Engineer: How does a binder grip a site where exposed proline, leucine and tryptophan side chains lie among charged, polar loops? It has to cover the greasy parts without stranding polar groups away from water. The target is the catalytic domain of probable L,D-transpeptidase 3 from Mycobacterium tuberculosis.

Target sequence: VVGVASISQHTFTVSIDGVEEGPPPPLPAPHHRVHFGEDGVMPASMGRPEYPTPVGSYTVLSKERSVIMDSSSVGIPVDDPDGYRLSVDYAVRITSRGLYVHSAPWALPALGLENVSHGCISLSREDAEWYYNAVDIGDPVIVQ

Starting minibinder, 87 residues: MYTREELFEEFFEEVEEFSPDQKRQVVQANPLDMLENIREYLRAYMRARGYSEDAGAGGDGSPAGSAQFLLRLLEESIARRRARRAQ

Here is the predicted structure of the unmutated complex.
Amino acid sequence: VVGVASISQHTFTVSIDGVEEGPPPPLPAPHHRVHFGEDGVMPASMGRPEYPTPVGSYTVLSKERSVIMDSSSVGIPVDDPDGYRLSVDYAVRITSRGLYVHSAPWALPALGLENVSHGCISLSREDAEWYYNAVDIGDPVIVQ
Amino acid sequence: MYTREELFEEFFEEVEEFSPDQKRQVVQANPLDMLENIREYLRAYMRARGYSEDAGAGGDGSPAGSAQFLLRLLEESIARRRARRAQ
């Protein structure tokens, strides 16, 4: 299973076994499928300019049903007004430093439109769950 | 193409199902300019449905109560972040 994050397009695109596939069309989250027209294309939100998602080729390192992410990872104290401590679901880790593809229901208004995260690849809950269940450790993830 | 308005309407419908902690995540995880946008779209959503902005704690589980609770969280977070930046 190959995932490709397009920073400029705000998409995460999935191929299975070298064949372009996605979850059954349309994807289970109909609000993000209405306007894309391609299977396996998910609206996504990557890092905002202050915390860009690094371009590169990665592999899936681990899968965690839920993980705690906090702002100390990007240099913001958790008790700062800009600080955060989040329980994040369907987390697929792609770097040892804690870059993930994950469910981000708080970001739904930005998916497919703008990059608002602190570096992670944000998906709708339904899309993140689908990818989490489809992907295995060692599968490629490409950020471009 | 999904419009911003369509995304916000769907977002608020989903937020009605969010727990209080999940609603807090909305204000913690989003940047200030997105919180300001969420607040403005939330007010429009509430007006279209006849929800009062001034009602109680929002703990009754109703759609109006959910929207009112989120609006309070947004106002508090926006105020704190604006005060921080003014320092």

Analyst: Every structure and binding effect discussed here is computed, not measured. The binder's first three helices gather around target W106 and P109, while helix 4 reaches the acidic loop holding target D80 and D82.

Engineer: What does R81N do? In helix 4, binder R81 forms a salt bridge with target D82.

Analyst: It is predicted to be harmful. N81 only grazes target P81. A short, neutral amide probably cannot replace the reach and charge of arginine beside this acidic loop.

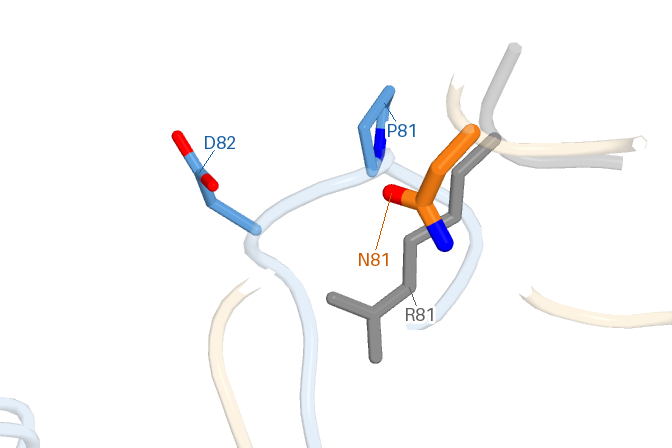
R81N beside target P81 and D82, with the old side chain gray, the new one orange and target residues blue. Only one of the repeated predictions is pictured each time, with dashes for its possible hydrogen bonds; the text follows the consensus of the predictions, so the two can differ.

Engineer: And P31Q? That binder loop proline rests against target R48 and V116.

Analyst: The variant is inferior by the score. Q31 hydrogen-bonds to target R48 and the V116 backbone, but binder R4, Q25 and M34 lose contacts. Proline's rigidity may matter more here than added hydrogen bonds.

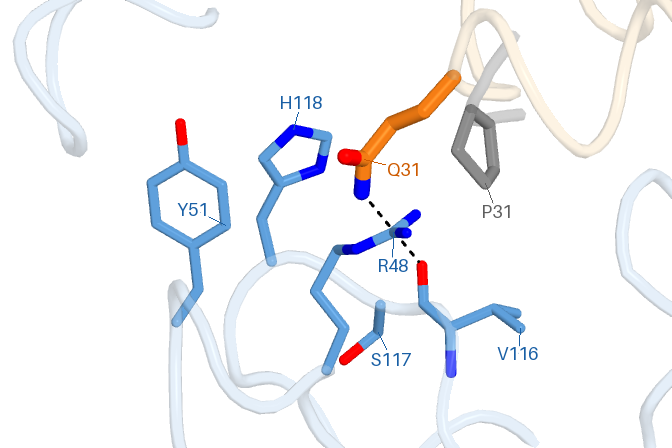
P31Q with target R48, V116 and H118.

Engineer: In helix 1, binder E10 just brushes target H31. How does E10L fare?

Analyst: It is predicted to be harmless but no improvement, so the starting design remains the parent. L10 meets target P30, a nonpolar contact perhaps offset by losses elsewhere, including binder R81's salt bridge.

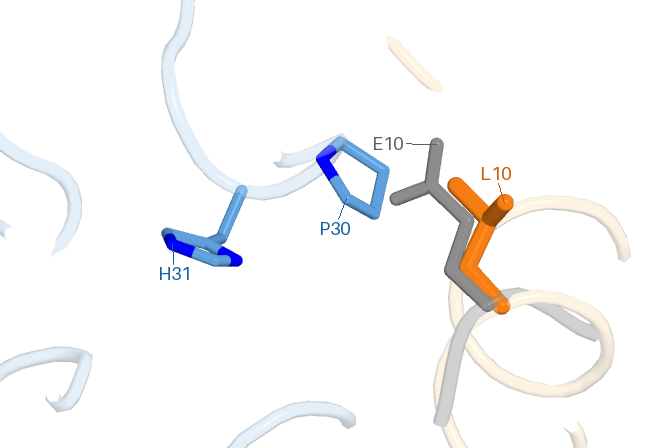
E10L near target P30 and H31.

Engineer: Consider R4N+E6Y+L7F+Q25N. Binder R4 bonds to target E114 and the P109 backbone, E6 has no stable partner, and L7 touches target P109 and L113. In helix 2, Q25 contacts target L86, W106 and the S87 backbone.

Analyst: This is predicted to be very harmful, and the binder cannot be placed reliably. Shortening two hydrogen-bonding side chains while enlarging a packed leucine could spoil the fit, but no single mutation can be blamed.

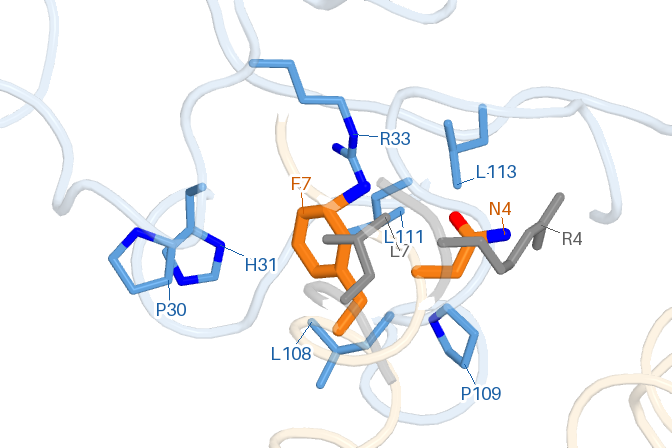
R4N+L7F with target P30, L108, P109 and L113.

Engineer: What about Y2R, in the binder's opening loop, where tyrosine lies against target P30?

Analyst: It is level with the parent by the score and is not kept. R2 touches target L27 and P30, suggesting that arginine's long stem can stand in for the ring.

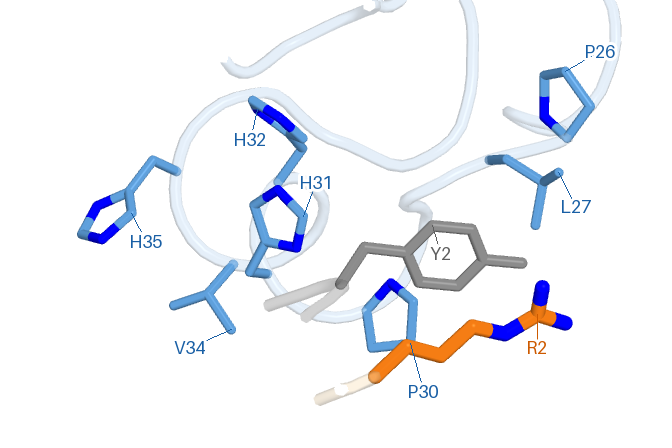
Y2R with target L27, P30 and their neighbors.

Engineer: Take M1N+Q28F+A29M+N30F. Binder M1 skims target H35, and Q28 skims target G83 through L86. Binder A29, in helix 2, sits against target L86 and W106, and the adjoining N30 hydrogen-bonds to that tryptophan's backbone.

Analyst: The variant is far inferior by the score, with no dependable binding arrangement. Three bulky replacements in a row may crowd the surface around target W106, though their effects cannot be separated.

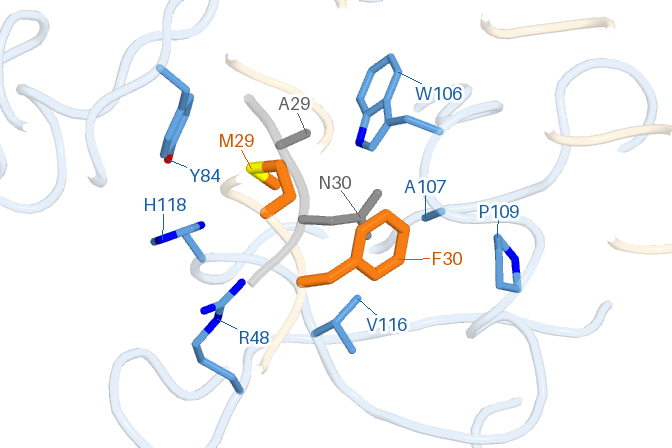
A29M+N30F with target R48, Y84, W106 and H118.

Engineer: What if binder E10, with its faint contact to target H31, changes through E10I?

Analyst: That mutation is predicted to be helpful, and the variant becomes the parent. I10 lies against target P30. Leucine reaches the same proline without benefit, so hydrophobicity alone is not the explanation. Isoleucine's branching may fit with less disturbance to other contacts.

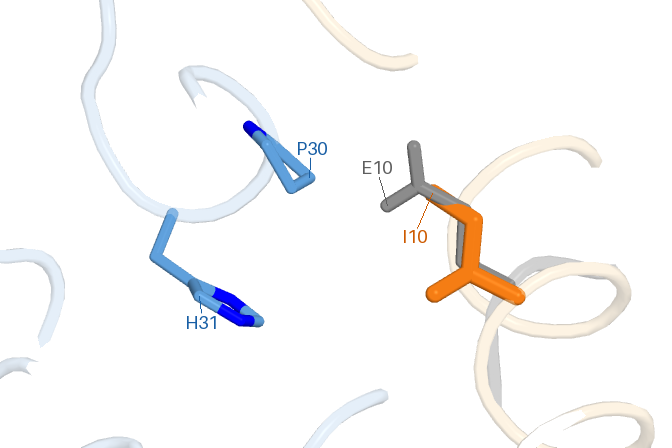
E10I beside target P30 and H31.

Engineer: Also in helix 1, binder F8 leans on target P109. What follows from F8M?

Analyst: The variant is superior by the score and is carried forward. M8 still touches target P109, while binder I10 gains target L108 and binder Y2 moves to target R33. A flexible side chain may let this helix settle differently.

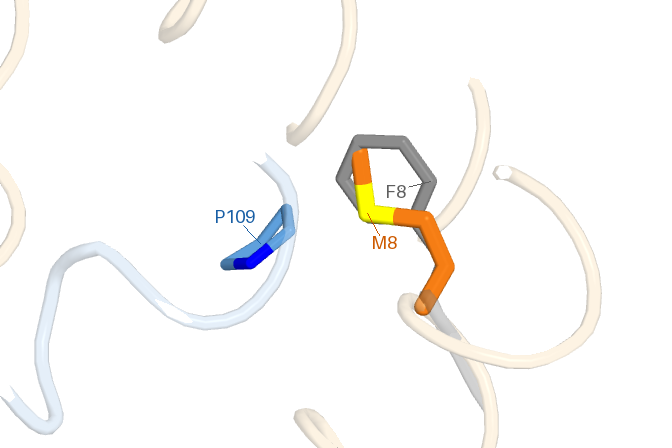
F8M against target P109.

Engineer: And F18V, where the binder's loop phenylalanine covers target P105?

Analyst: It is predicted to be harmful. V18 has no lasting contact with the target. Aromatic rings stack well against proline, and valine is probably too short to reach it.

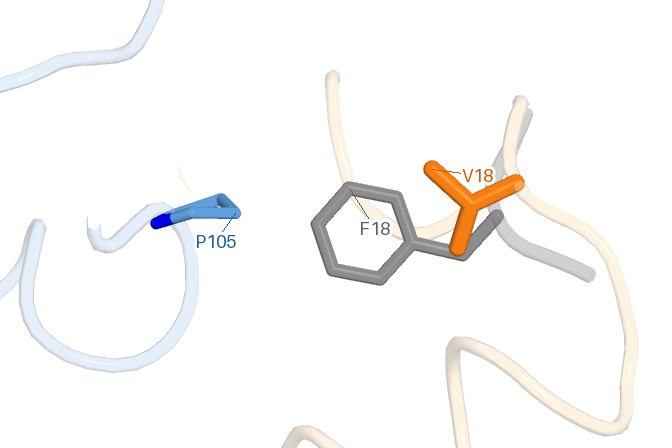
F18V near target P105.

Engineer: How about E14Q+Q28I+G61S+R81K? Binder E14 grazes target H31 and L108, Q28 touches target Y84, and loop residue G61 has no regular partner. Binder R81 engages target P81 and D82.

Analyst: Together they are predicted to be harmless, without a gain, so the parent stays. I28 touches target Y84 and L86, and K81 keeps the salt bridge, while Q14 and S61 contribute little or no contact. Preserving the charge at 81 may explain some of the tolerance.

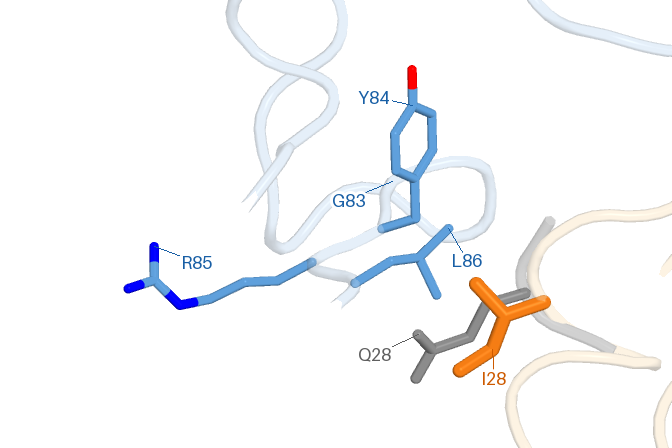
Q28I with target Y84, R85 and L86.

Engineer: What of E5D+K23L+V27T+A29G? Binder E5 in helix 1 and K23 and V27 in helix 2 make no consistent target contact. Binder A29 meets target L86 and W106, and its backbone bonds to target R48.

Analyst: The set is predicted to be helpful, and all four pass into the parent. D5, L23 and T27 remain off the interface, and G29 touches it only lightly. Binder Q25 gains a hydrogen bond to the target S87 backbone, and binder R80 gains one to the target D79 backbone. Losing the methyl group may let helix 2 sit better, but glycine's share is not isolated.

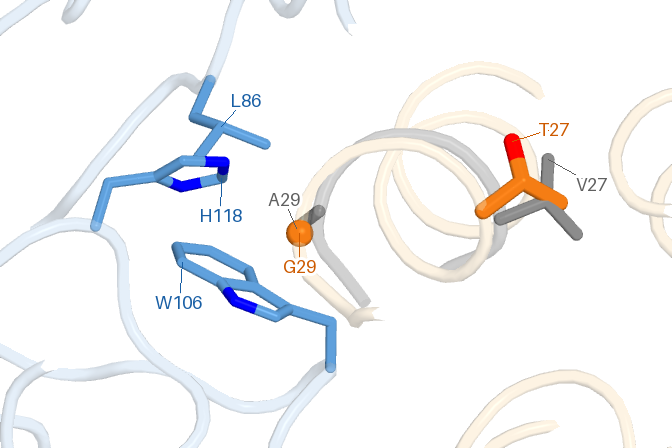
V27T+A29G with target L86, W106 and H118.

Engineer: Now consider Y2R+M8F+G29A+I38T. Binder Y2 contacts target V34 and the R33 backbone, and G29 lies lightly by target L86 and W106. Binder M8 and helix 3's I38 both touch target P109.

Analyst: By the score, it is far inferior. R2 shifts to target A29 and P30, F8 retains target P109, and binder A29 meets target L86 and W106 again. T38 loses contact. Thinner nonpolar cover on target P109 is a plausible cause, although the other mutations may contribute.

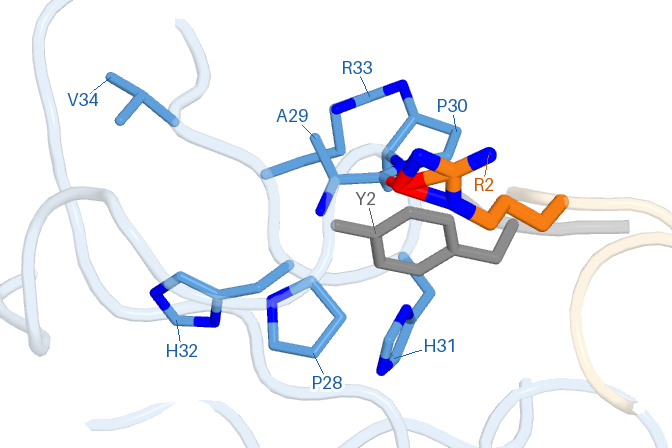
Y2R with target A29, P30, R33 and V34.

Engineer: What does M8F do alone, replacing the methionine on target P109?

Analyst: It is predicted to be harmless, with no advantage, so M8 stays. F8 touches the same proline. Methionine's earlier edge therefore seems to depend on its surroundings, and this reversal alone does not explain the previous variant's large drop.

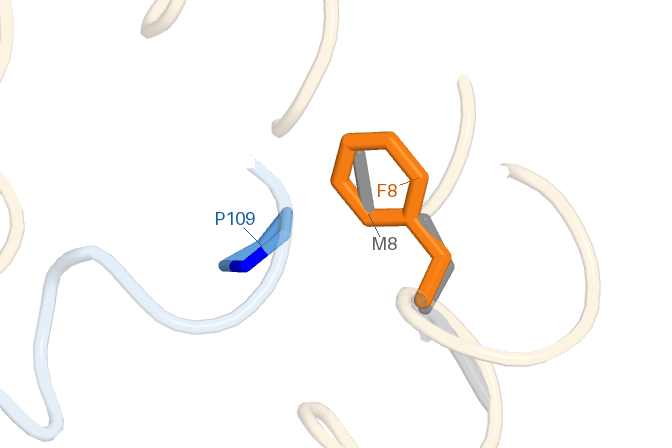
M8F against target P109.

Engineer: Binder E13, in helix 1, hardly reaches target P30. What happens with E13I?

Analyst: The score is essentially unchanged, as is the parent. I13 rests on target H31 and binder Y2 adds hydrogen bonds. The contacts do not explain why no benefit follows.

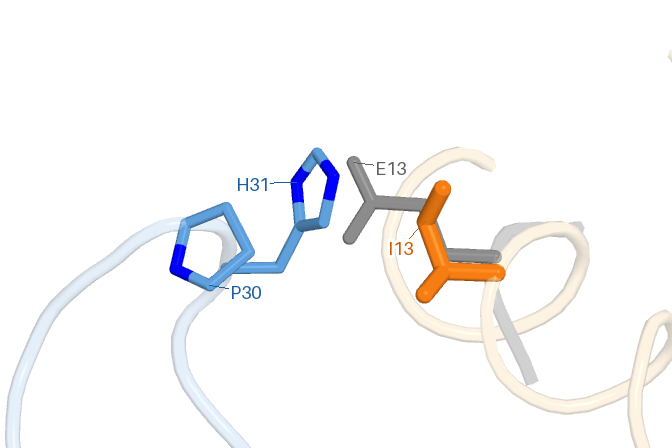
E13I near target P30 and H31.

Engineer: And Q28Y? Binder Q28 lies against target Y84 and hydrogen-bonds to the target R85 backbone.

Analyst: This mutation is predicted to be harmful. Y28 spreads over target V78, Y84 and R85, but the hydrogen bond disappears. Isoleucine is tolerated here in an earlier combination, so the cost may reflect the ring's bulk, or a bond that matters in this particular parent.

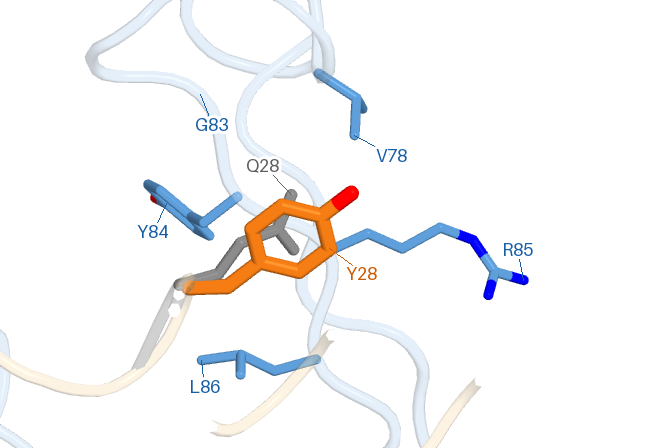
Q28Y with target V78, Y84 and R85.

Engineer: How does Y2W+L7Y+Q28W+G29L compare? Binder Y2 holds target R33 and V34, L7 touches target V34, P109 and L113, Q28 engages target Y84 and R85, and G29 skims the area around target W106.

Analyst: It is predicted to be strongly harmful. The larger residues all find partners: W2 and Y7 reach target P30, while W28 and L29 touch target Y84. Yet binder positions 4, 25 and 28 lose hydrogen bonds to the target backbone. The combined bulk may prevent a close fit.

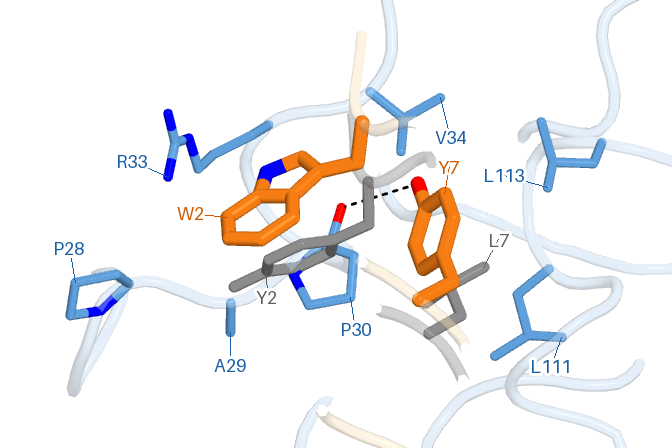
Y2W+L7Y with target P30, R33, V34 and L113.

Engineer: What about E14A+G59D+S77E+R81K? Binder E14 grazes target L108, while loop G59 and helix 4's S77 lack stable partners. Binder R81 touches target P81, bonds to its backbone and sits near the like-charged target R48.

Analyst: The variant is inferior by the score. The binder shifts, K81 keeps only the packing against target P81, and the other new residues make no firm contact. Added negative charge near the acidic loop might be unfavorable, but the cause is unresolved.

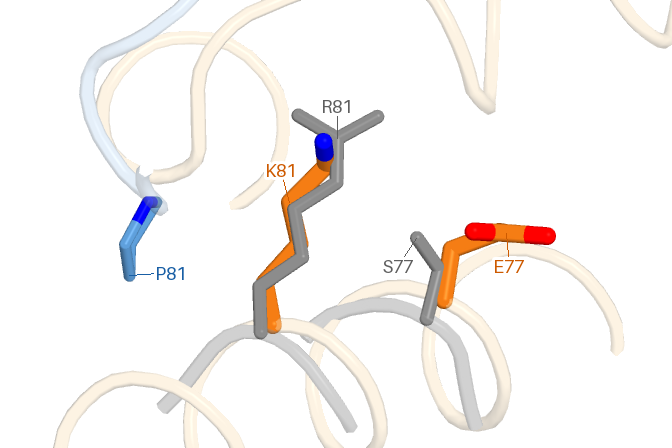
S77E+R81K near target P81, with the old binder laid onto the new pose.

Engineer: In helix 4, binder R84 pairs with target D80 and rests on target P81. What does R84I do?

Analyst: It is predicted to be harmless, but brings no gain and is not kept. I84 retains the proline contact without the salt bridge, suggesting that this charge pair is dispensable.

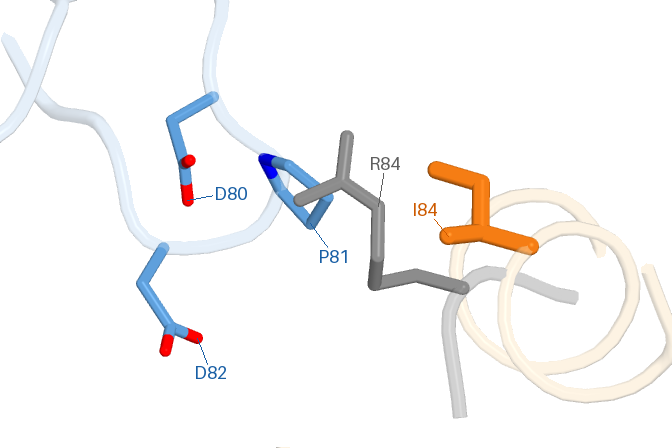
R84I with target D80, P81 and D82.

Engineer: Which design comes out best overall?

Analyst: The one carrying E5D+F8M+E10I+K23L+V27T+A29G. It is far superior to the start by the score, and its interface is predicted with confidence.

Its sequence: MYTRDELMEIFFEEVEEFSPDQLRQVTQGNPLDMLENIREYLRAYMRARGYSEDAGAGGDGSPAGSAQFLLRLLEESIARRRARRAQ

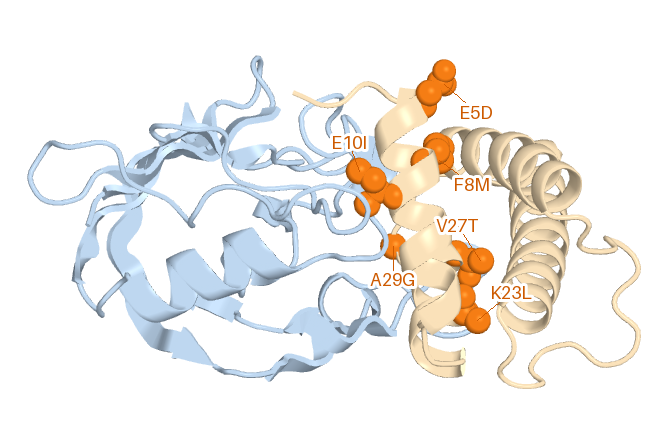
The final complex, with the target pale blue, the binder pale orange and side chains that differ from the start as orange spheres.

Engineer: So what does this target want from a binder?

Analyst: The predictions favor well-fitted nonpolar cover around target W106, L108 and P109, supplied by binder L7, M8, I10, F11, V26, M34 and I38, though several of these are never varied alone. In the binder, they prefer isoleucine at 10, phenylalanine over valine at 18 and proline over glutamine at 31, while 8 accepts methionine or phenylalanine in the final setting.

Around that patch, binder R4, Q25, Q28 and N30 hydrogen-bond to the target backbone. A long, positive side chain appears useful at binder 81, whereas 84 can do without its charge. Evidence from combined mutations points to keeping binder 29 small. The predictions disfavor bulky replacements around binder 28 to 30, and new contacts that come at the cost of the existing fit.